# A minibinder on the surface of glycine cleavage system H protein

The surface this binder covers belongs to a probable glycine cleavage system H protein. Its strands and loops present valines and a phenylalanine among acidic side chains, and neighbouring helices add a proline and more glutamates. The 82-residue minibinder meets this surface with two helices.

Target sequence: MSEIPENLSYTEDHEWVGPNEGDGVKVGITDYAQDALSDVVFVELPNVGDTYQRGEVMAVAESVKAASDIYAPIAGKIIAVNDKLEESPELVNESPYGSGWMVVIDPSEDMSALIDAESYKNSLD

Starting binder sequence: SRLAREKEALRTYILEIRLFMRKQIKEYPDPELQYRRNKLRNLFYTWRRAETLTLGDLAAMRREAAAIHAGFVGALARVRGR

Modelled complex:
Amino acid sequence: MSEIPENLSYTEDHEWVGPNEGDGVKVGITDYAQDALSDVVFVELPNVGDTYQRGEVMAVAESVKAASDIYAPIAGKIIAVNDKLEESPELVNESPYGSGWMVVIDPSEDMSALIDAESYKNSLD
Amino acid sequence: SRLAREKEALRTYILEIRLFMRKQIKEYPDPELQYRRNKLRNLFYTWRRAETLTLGDLAAMRREAAAIHAGFVGALARVRGR
């Protein structure tokens, strides 16, 4: 059974959105997504300063099993990336909601398109 | 097509070597091993970002991946012997 923290917001594409200590919101992929991918070998992250509309591909996680596009869960500007994923992409598997975070977005829209943990759990068949 | 099959085969080959390297670096952390892992990572990004690759390009990349792998194994033996 995959972990789904109650304090985060989600997309149906298995991205999570959570609080950041500074400006913006943290984004990563869920425990369900990392388990489906198996061992993540590479993560391709955007550059700080890049902008995205909701639903645009902003990153890619590669495993031997599959490649997964990672979509911007909210429109905005990338203000930080997790540089540790260059050296240690396995953090995505080991700590998807912690050290495995991917980007911080400074949103340009509200969070009304995101779903809560219960709705996300129900979307997992 | 032959090109698509060879491209996918190279992807799998590179990523399996990378997973082997991850396992070894976890056990034997060392800058020389990390250097060779980074070379393989750069080769993978070349593979991933290329808009066109010929069969000759894929063969050259496979040779480069094999050379990086062999260099890693040699470096690993030296690190383990310390």
């Amino acid at each position: 059974m995959s972990e789904i923290p109650e304090n985060l917001s989600y997309t149906e594409d298995h991205e999570w959105v959570g609080p950041n200590e500074g400006d913006g919101v943290k984004v990563g992929i869920t425990d369900y997504a990392q388990d489906a991918l198996s061992d993540v070998v590479f993560v391709e992250l955007p550059n700080v300063g890049d902008t995205y509309q909701r639903g645009e591909v902003m990153a890619v996680a590669e495993s031997v099993k599959a490649a997964s596009d990672i979509y911007a869960p909210i429109a905005g500007k990338i203000i930080a990336v997790n540089d540790k994923l260059e050296e240690s992409p396995e953090l995505v598997n080991e700590s998807p909601y912690g050290s495995g975070w991917m980007v911080v977005i400074d949103p340009s829209e509200d969070m009304s398109a995101l779903i809560d943990a219960e709705s996300y759990k129900n979307s997992l068949d | 097509s032959r090109l698509a099959r060879e491209k996918e085969a190279l992807r799998t080959y590179i990523l399996e070597i990378r997973l082997f390297m991850r396992k070894q670096i976890k056990e034997y952390p060392d800058p020389e091993l990390q250097y060779r892992r980074n070379k393989l990572r750069n080769l993978f990004y070349t593979w991933r970002r290329a808009e066109t690759l010929t069969l000759g390009d894929l063969a050259a990349m496979r040779r480069e991946a094999a050379a990086i792998h062999a260099g890693f194994v040699g470096a690993l033996a030296r690190v383990r012997g310390r």

Every structure and binding outcome here comes from computation rather than experiment. Each step edits the incumbent, the best design so far. Residues belong to the binder unless marked as the target's.

## Charged contacts on both helices

Is Arg37Lys+Arg48Asn predicted to strengthen or weaken binding? Arg37 forms a salt bridge and a backbone hydrogen bond with target Glu87, while Arg48 pairs with target Glu44 and Glu62 and rests on target Val60.

It is predicted to weaken it, and the starting design stays. The variant has no reliable bound structure. Short, neutral asparagine probably cannot bridge the glutamates, though either edit could be responsible.

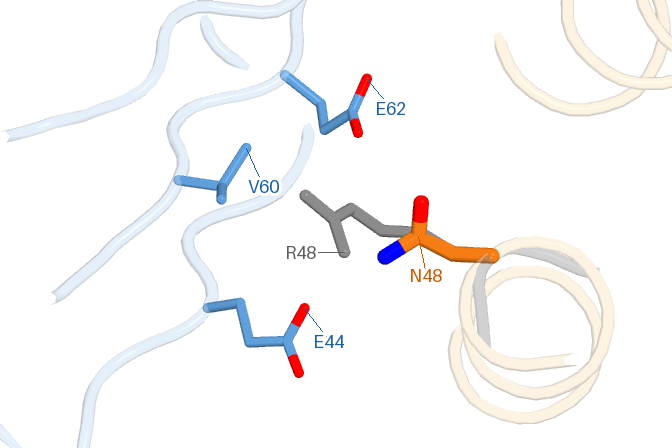
Arg48Asn is overlaid on the earlier pose near target Glu44, Val60 and Glu62, with the old side chain gray, the new one orange and target residues blue. Here and below, any dashes link polar atoms that lie close in one sampled model; some don't hold up in repeat predictions, and the text doesn't count them.

Is Arg22Leu+Tyr45Arg worse at binding than the incumbent? Arg22 pairs with target Glu90 and hydrogen-bonds to the backbone of target Val40. Tyr45 bonds to the backbone of target Val43 and lies against target Glu44.

No, it is predicted to be far better and becomes the incumbent. Leu22 settles against target Val41 and Pro89, while Arg45 touches target Phe42 and pairs with target Glu44 and Glu86. Elsewhere, Arg18 bonds to the backbone of target Val41, and Lys23 and Lys26 pair with target Asp39 and Glu94, respectively. Both edits plausibly help, matching nonpolar surface to nonpolar surface and positive charge to negative.

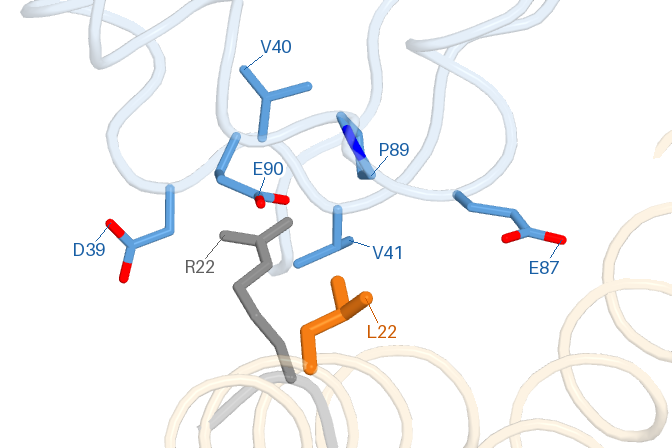
Arg22Leu is shown with target Val40, Val41, Pro89 and Glu90.

## Along the first helix

Where does Leu15Lys+Leu22Ser+Lys26Arg stand relative to the incumbent? Leu15 covers target Val41 and Val64, Leu22 covers target Val41 and Pro89, and Lys26 pairs with target Glu94.

It falls far behind in predicted binding, and its placement is uncertain. A charge against the valines and a small polar residue at position 22 probably spoil the hydrophobic contact.

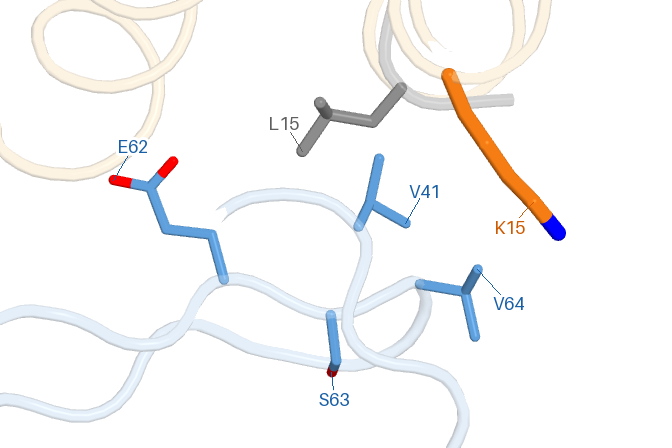
Leu15Lys is shown with target Val41, Glu62, Ser63 and Val64.

Is it true that Leu19Ile+Lys26Arg leaves binding unaffected? Leu19 touches target Asp39, Val41 and Val64, and Lys26 reaches target Glu94.

No, predicted binding drops sharply. Ile19 keeps only target Val41, and Arg26 switches to target Glu90. Some contacts appear elsewhere, but Glu16, Leu22 and Lys23 lose target Val64, Val41 and Asp39, respectively. Isoleucine's earlier branch point or arginine's new partner may shift the helix, so even conservative edits can be costly.

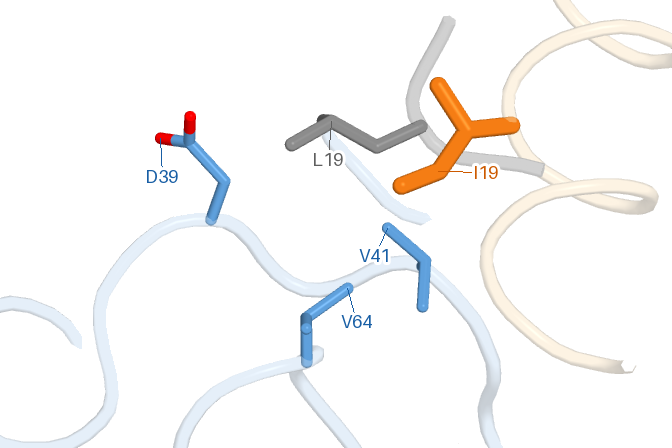
Leu19Ile is shown with target Asp39, Val41 and Val64.

Does Arg11Ala+Glu16Asn+Phe44Arg lose or gain affinity? Arg11 pairs with target Glu62 and hydrogen-bonds to the backbone of target Ser63, Val64 and Ala66. Glu16 touches target Val64, and Phe44, on the second helix, lies against target Phe42 and Glu62.

It loses a great deal of predicted affinity, and no dependable pose emerges. Alanine cannot supply arginine's hydrogen bonds, and an aromatic contact is removed too, so there are several likely causes.

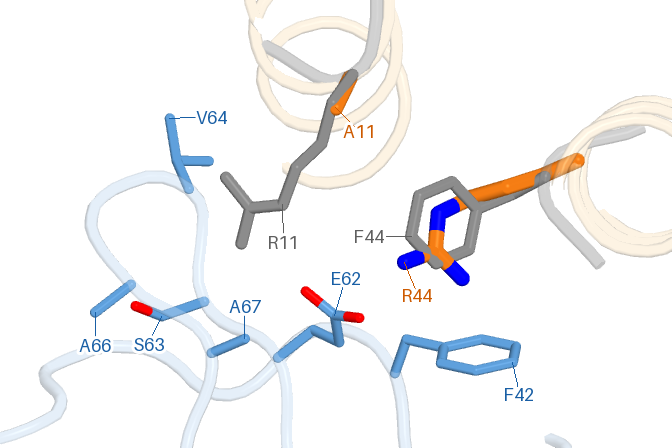
Phe44Arg and Arg11Ala are overlaid on the earlier pose near target Phe42, Glu62, Ser63, Val64 and Ala66.

If Arg11His+Lys26Gln is the only difference from the incumbent, does binding remain the same? Arg11 holds target Glu62 and the nearby backbone, while Lys26 pairs with target Glu94.

No, it is predicted to decrease greatly, and the binder cannot be placed with confidence. Histidine is probably too short and too weakly charged to replace arginine, and glutamine cannot form a salt bridge.

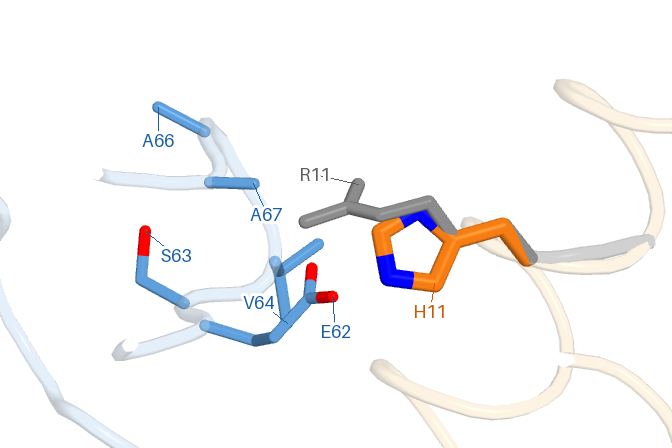
Arg11His is overlaid on the earlier pose near target Glu62, Ser63, Val64 and Ala66.

## Beside the target's helices

Is Leu22Met+Lys26Gly expected to strengthen or weaken binding? Leu22 sits against target Val41 and Pro89, one turn from the salt bridge between Lys26 and target Glu94.

It is expected to weaken it greatly. Met22 keeps leucine's partners and adds target Glu90, but Gly26 makes no lasting contact, and Arg45 loses its salt bridge to target Glu44. The missing charge and glycine's tendency to loosen helices are plausible causes, although methionine may contribute.

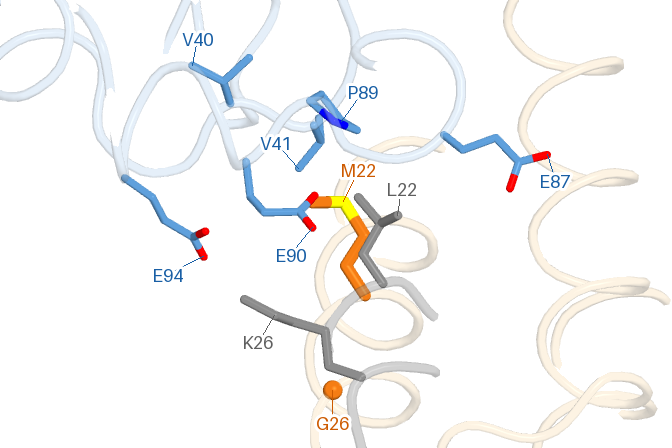
Leu22Met and Lys26Gly are shown with target Val41, Pro89, Glu90 and Glu94.

Does Arg37Phe+Leu40Gln bind less well than the incumbent? Arg37 forms a salt bridge with target Glu87, whereas Leu40 has no consistent partner on the target.

No, it is predicted to bind better, and both edits are carried forward. Phe37 lies against target Glu87 and Pro89, while Gln40 stays out of steady contact. Gln34 and Arg48 gain packing against target Glu87 and Glu62, respectively, though Lys23 loses target Asp39. An aromatic ring against proline may outweigh an exposed salt bridge, but an indirect effect of Gln40 is possible.

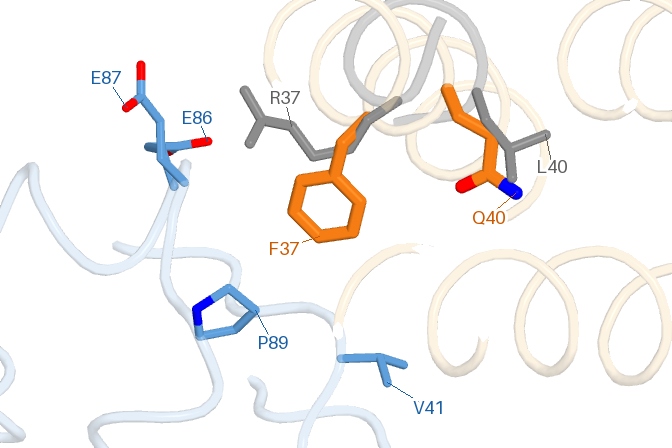
Arg37Phe and Leu40Gln are shown with target Val41, Glu86, Glu87 and Pro89.

## Across the target's strands

Where does Arg41Tyr+Arg48Trp rank against the incumbent? Arg41 touches target Phe42 and holds target Glu86 by a salt bridge and a backbone hydrogen bond. Arg48 lies across target Phe42 and Val60 and pairs with target Glu62.

It ranks far behind in predicted binding. Tyr41 hydrogen-bonds to target Glu44 and the backbone of target Val43, and Trp48 meets target Glu44 and Val60. However, both arginines' salt bridges vanish, as does that between Arg45 and target Glu86. The rings seem not to repay the charge lost on this acidic surface.

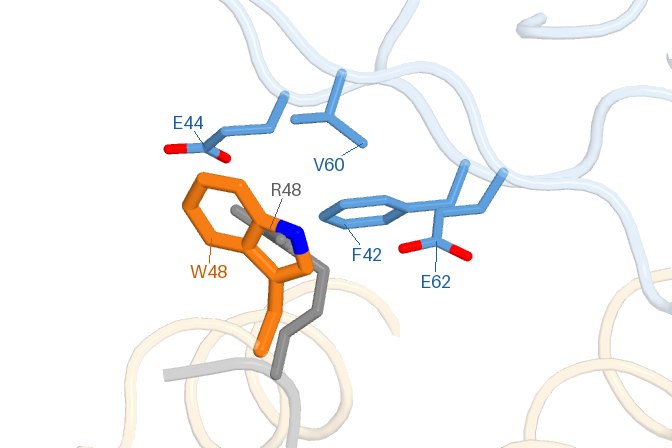
Arg48Trp is shown with target Phe42, Glu44, Val60 and Glu62.

Does Arg18Met+Arg41Ser+Trp47Phe leave binding unaffected? Arg18 touches target Val41 and bonds to its backbone, Arg41 engages target Phe42 and Glu86, and Trp47 makes no stable contact.

No, predicted binding rises, and this becomes the incumbent. Met18 covers target Val41 and Phe42, Ser41 only grazes arginine's former partners, and Phe47 has no steady partner. Leu19 loses target Val64. Methionine may suit the nonpolar patch better, though its share is not isolated. In this combination, Arg41 is dispensable despite its contacts.

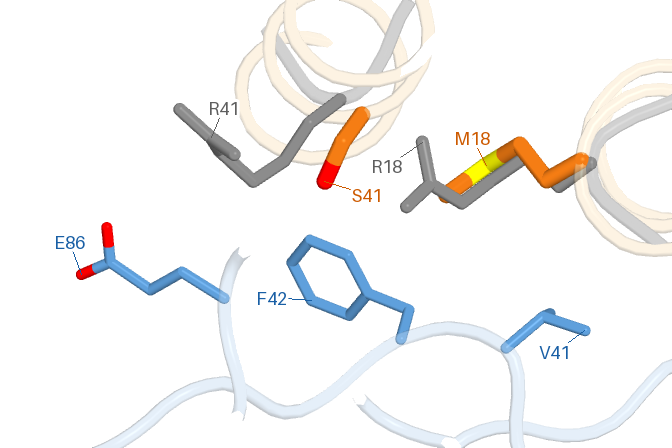
Arg18Met and Arg41Ser are shown with target Val41, Phe42 and Glu86.

Does Phe44Met+Arg45Val gain or lose affinity? Both original residues lean on target Phe42, and Phe44 also touches target Glu62.

It loses heavily in predicted affinity. Both replacements still reach target Phe42, but Met44 misses target Glu62. The broad aromatic face, the positive charge near target Glu44, or both probably matter.

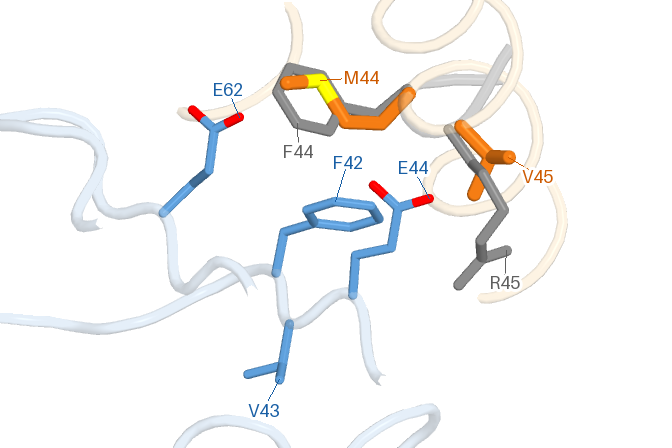
Arg45Val and Phe44Met are shown with target Phe42, Val43, Glu44 and Glu62.

With Arg11Pro+Arg45Tyr as the only change, does binding stay the same? Arg11 grips target Glu62 and the adjoining backbone, and Arg45 rests on target Phe42.

No, computed binding falls steeply. Tyr45 touches target Phe42 and Glu44, but Pro11 holds nothing steadily, and Arg48 loses its packing against target Phe42, Val60 and Glu62. Proline removes the hydrogen-bond network and may distort the helix, while the return to tyrosine gives up a charge.

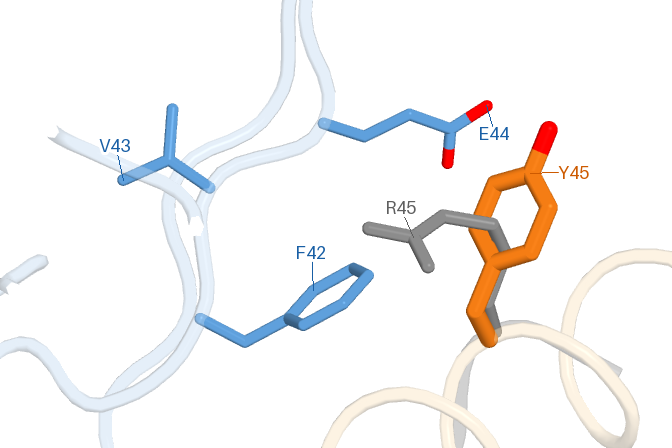
Arg45Tyr is shown with target Phe42, Val43 and Glu44.

Is Thr12Val+Arg45Ile predicted to strengthen or weaken binding? Thr12 only brushes target Val64, while Arg45 contacts target Phe42.

It is predicted to weaken it. The new residues keep those contacts, yet Phe37 loses target Glu87 and Pro89, and Gln34 loses a backbone hydrogen bond to target Glu87. Removing the charge may alter how the second helix sits, but the local contacts do not explain the result.

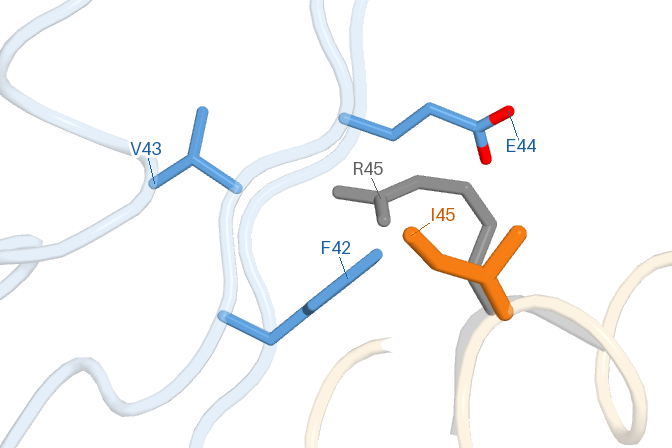
Arg45Ile is shown with target Phe42, Val43 and Glu44.

## The rim and the hydrophobic centre

Is Glu16Thr+Arg49Lys a worse binder than the incumbent? Glu16 lies against target Val64, and Arg49 pairs with target Glu44.

No, it is predicted to be about equivalent, and the incumbent stays. Lys49 keeps the salt bridge, suggesting that either positive residue serves, and Thr16 just skims target Val64. Arg45 gains a salt bridge to target Glu44, perhaps offsetting the packing that Arg48 loses on target Val60 and Glu62.

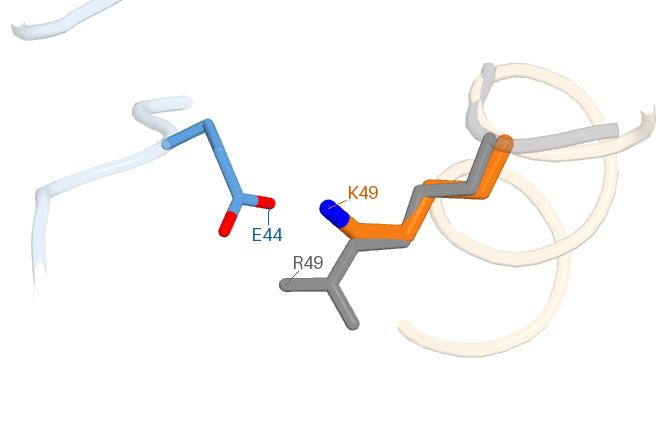
Arg49Lys is shown with target Glu44.

Where does Leu22Gly+Phe37Trp+Phe44Leu stand against the incumbent? Leu22 touches target Val41 and Pro89, Phe37 touches target Glu87 and Pro89, and Phe44 touches target Phe42 and Glu62.

It stands far behind in modelled binding. Gly22 drops out of contact, Leu44 keeps only target Phe42, and Trp37 retains target Pro89 while bonding to the backbone of target Glu86. Arg11, Met18 and Gln34 also lose contacts. Thinner hydrophobic packing is a likely cause.

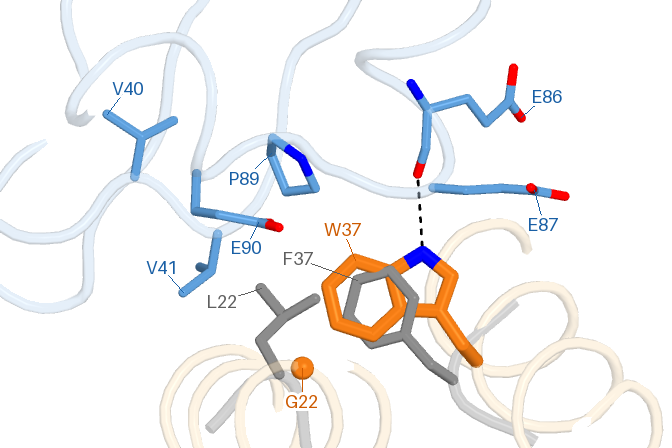
Phe37Trp and Leu22Gly are shown with target Val41, Glu86, Glu87 and Pro89.

Is it true that Glu16Ile+Leu22Asp+Arg48Leu makes no difference to binding? Glu16 meets target Val64, and Leu22 meets target Val41 and Pro89. Arg48 spans target Phe42 and Val60 while pairing with target Glu44 and Glu62.

No, predicted binding drops sharply, with no trustworthy pose to inspect. Aspartate probably suits neither the nonpolar site nor its acidic surroundings, and Leu48 cannot form salt bridges.

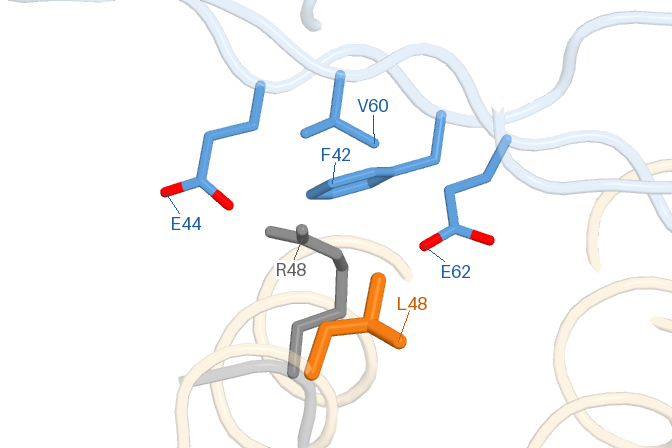
Arg48Leu is overlaid on the earlier pose near target Phe42, Glu44, Val60 and Glu62.

## The whole interface

The best design in the series carries Arg18Met+Arg22Leu+Arg37Phe+Leu40Gln+Arg41Ser+Tyr45Arg+Trp47Phe. Its predicted binding is far better than that of the start, and its interface is modelled with confidence.

Final binder sequence: SRLAREKEALRTYILEIMLFMLKQIKEYPDPELQYRFNKQSNLFRTFRRAETLTLGDLAAMRREAAAIHAGFVGALARVRGR

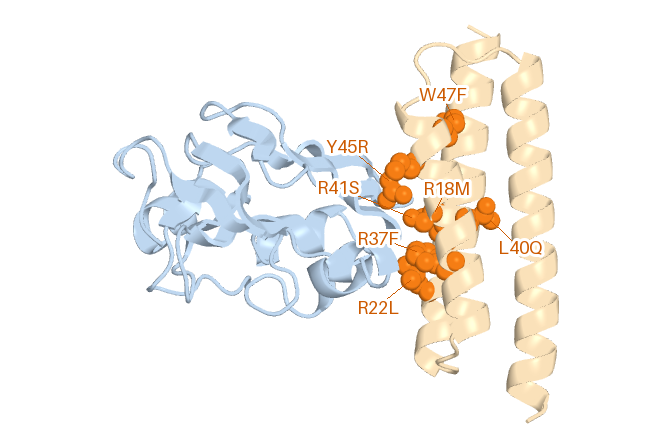
The final complex is shown with the target pale blue, the binder pale orange and the side chains that differ from the start as orange spheres.

The predictions favor a hydrophobic centre. Leu15, Met18, Leu19 and Leu22 surround target Val41, Phe44 lies against target Phe42, and Phe37 joins Leu22 on target Pro89. Since edits always come in groups here, each preference is an inference.

Around that centre, they favor long, positive side chains: Arg11 for target Glu62 and the adjacent backbone, Arg48 for target Glu44 and Glu62, Lys26 for target Glu94, and Arg45 over target Phe42. Position 49 appears to accept lysine or arginine. Charge is not needed everywhere, as the best design gives up arginines at 18, 22, 37 and 41.

The predictions argue against replacing Arg11, Lys26, Phe44 or Arg48, removing the charge at 45, placing polar residues at 15 or 22, and putting glycine or proline into the first helix.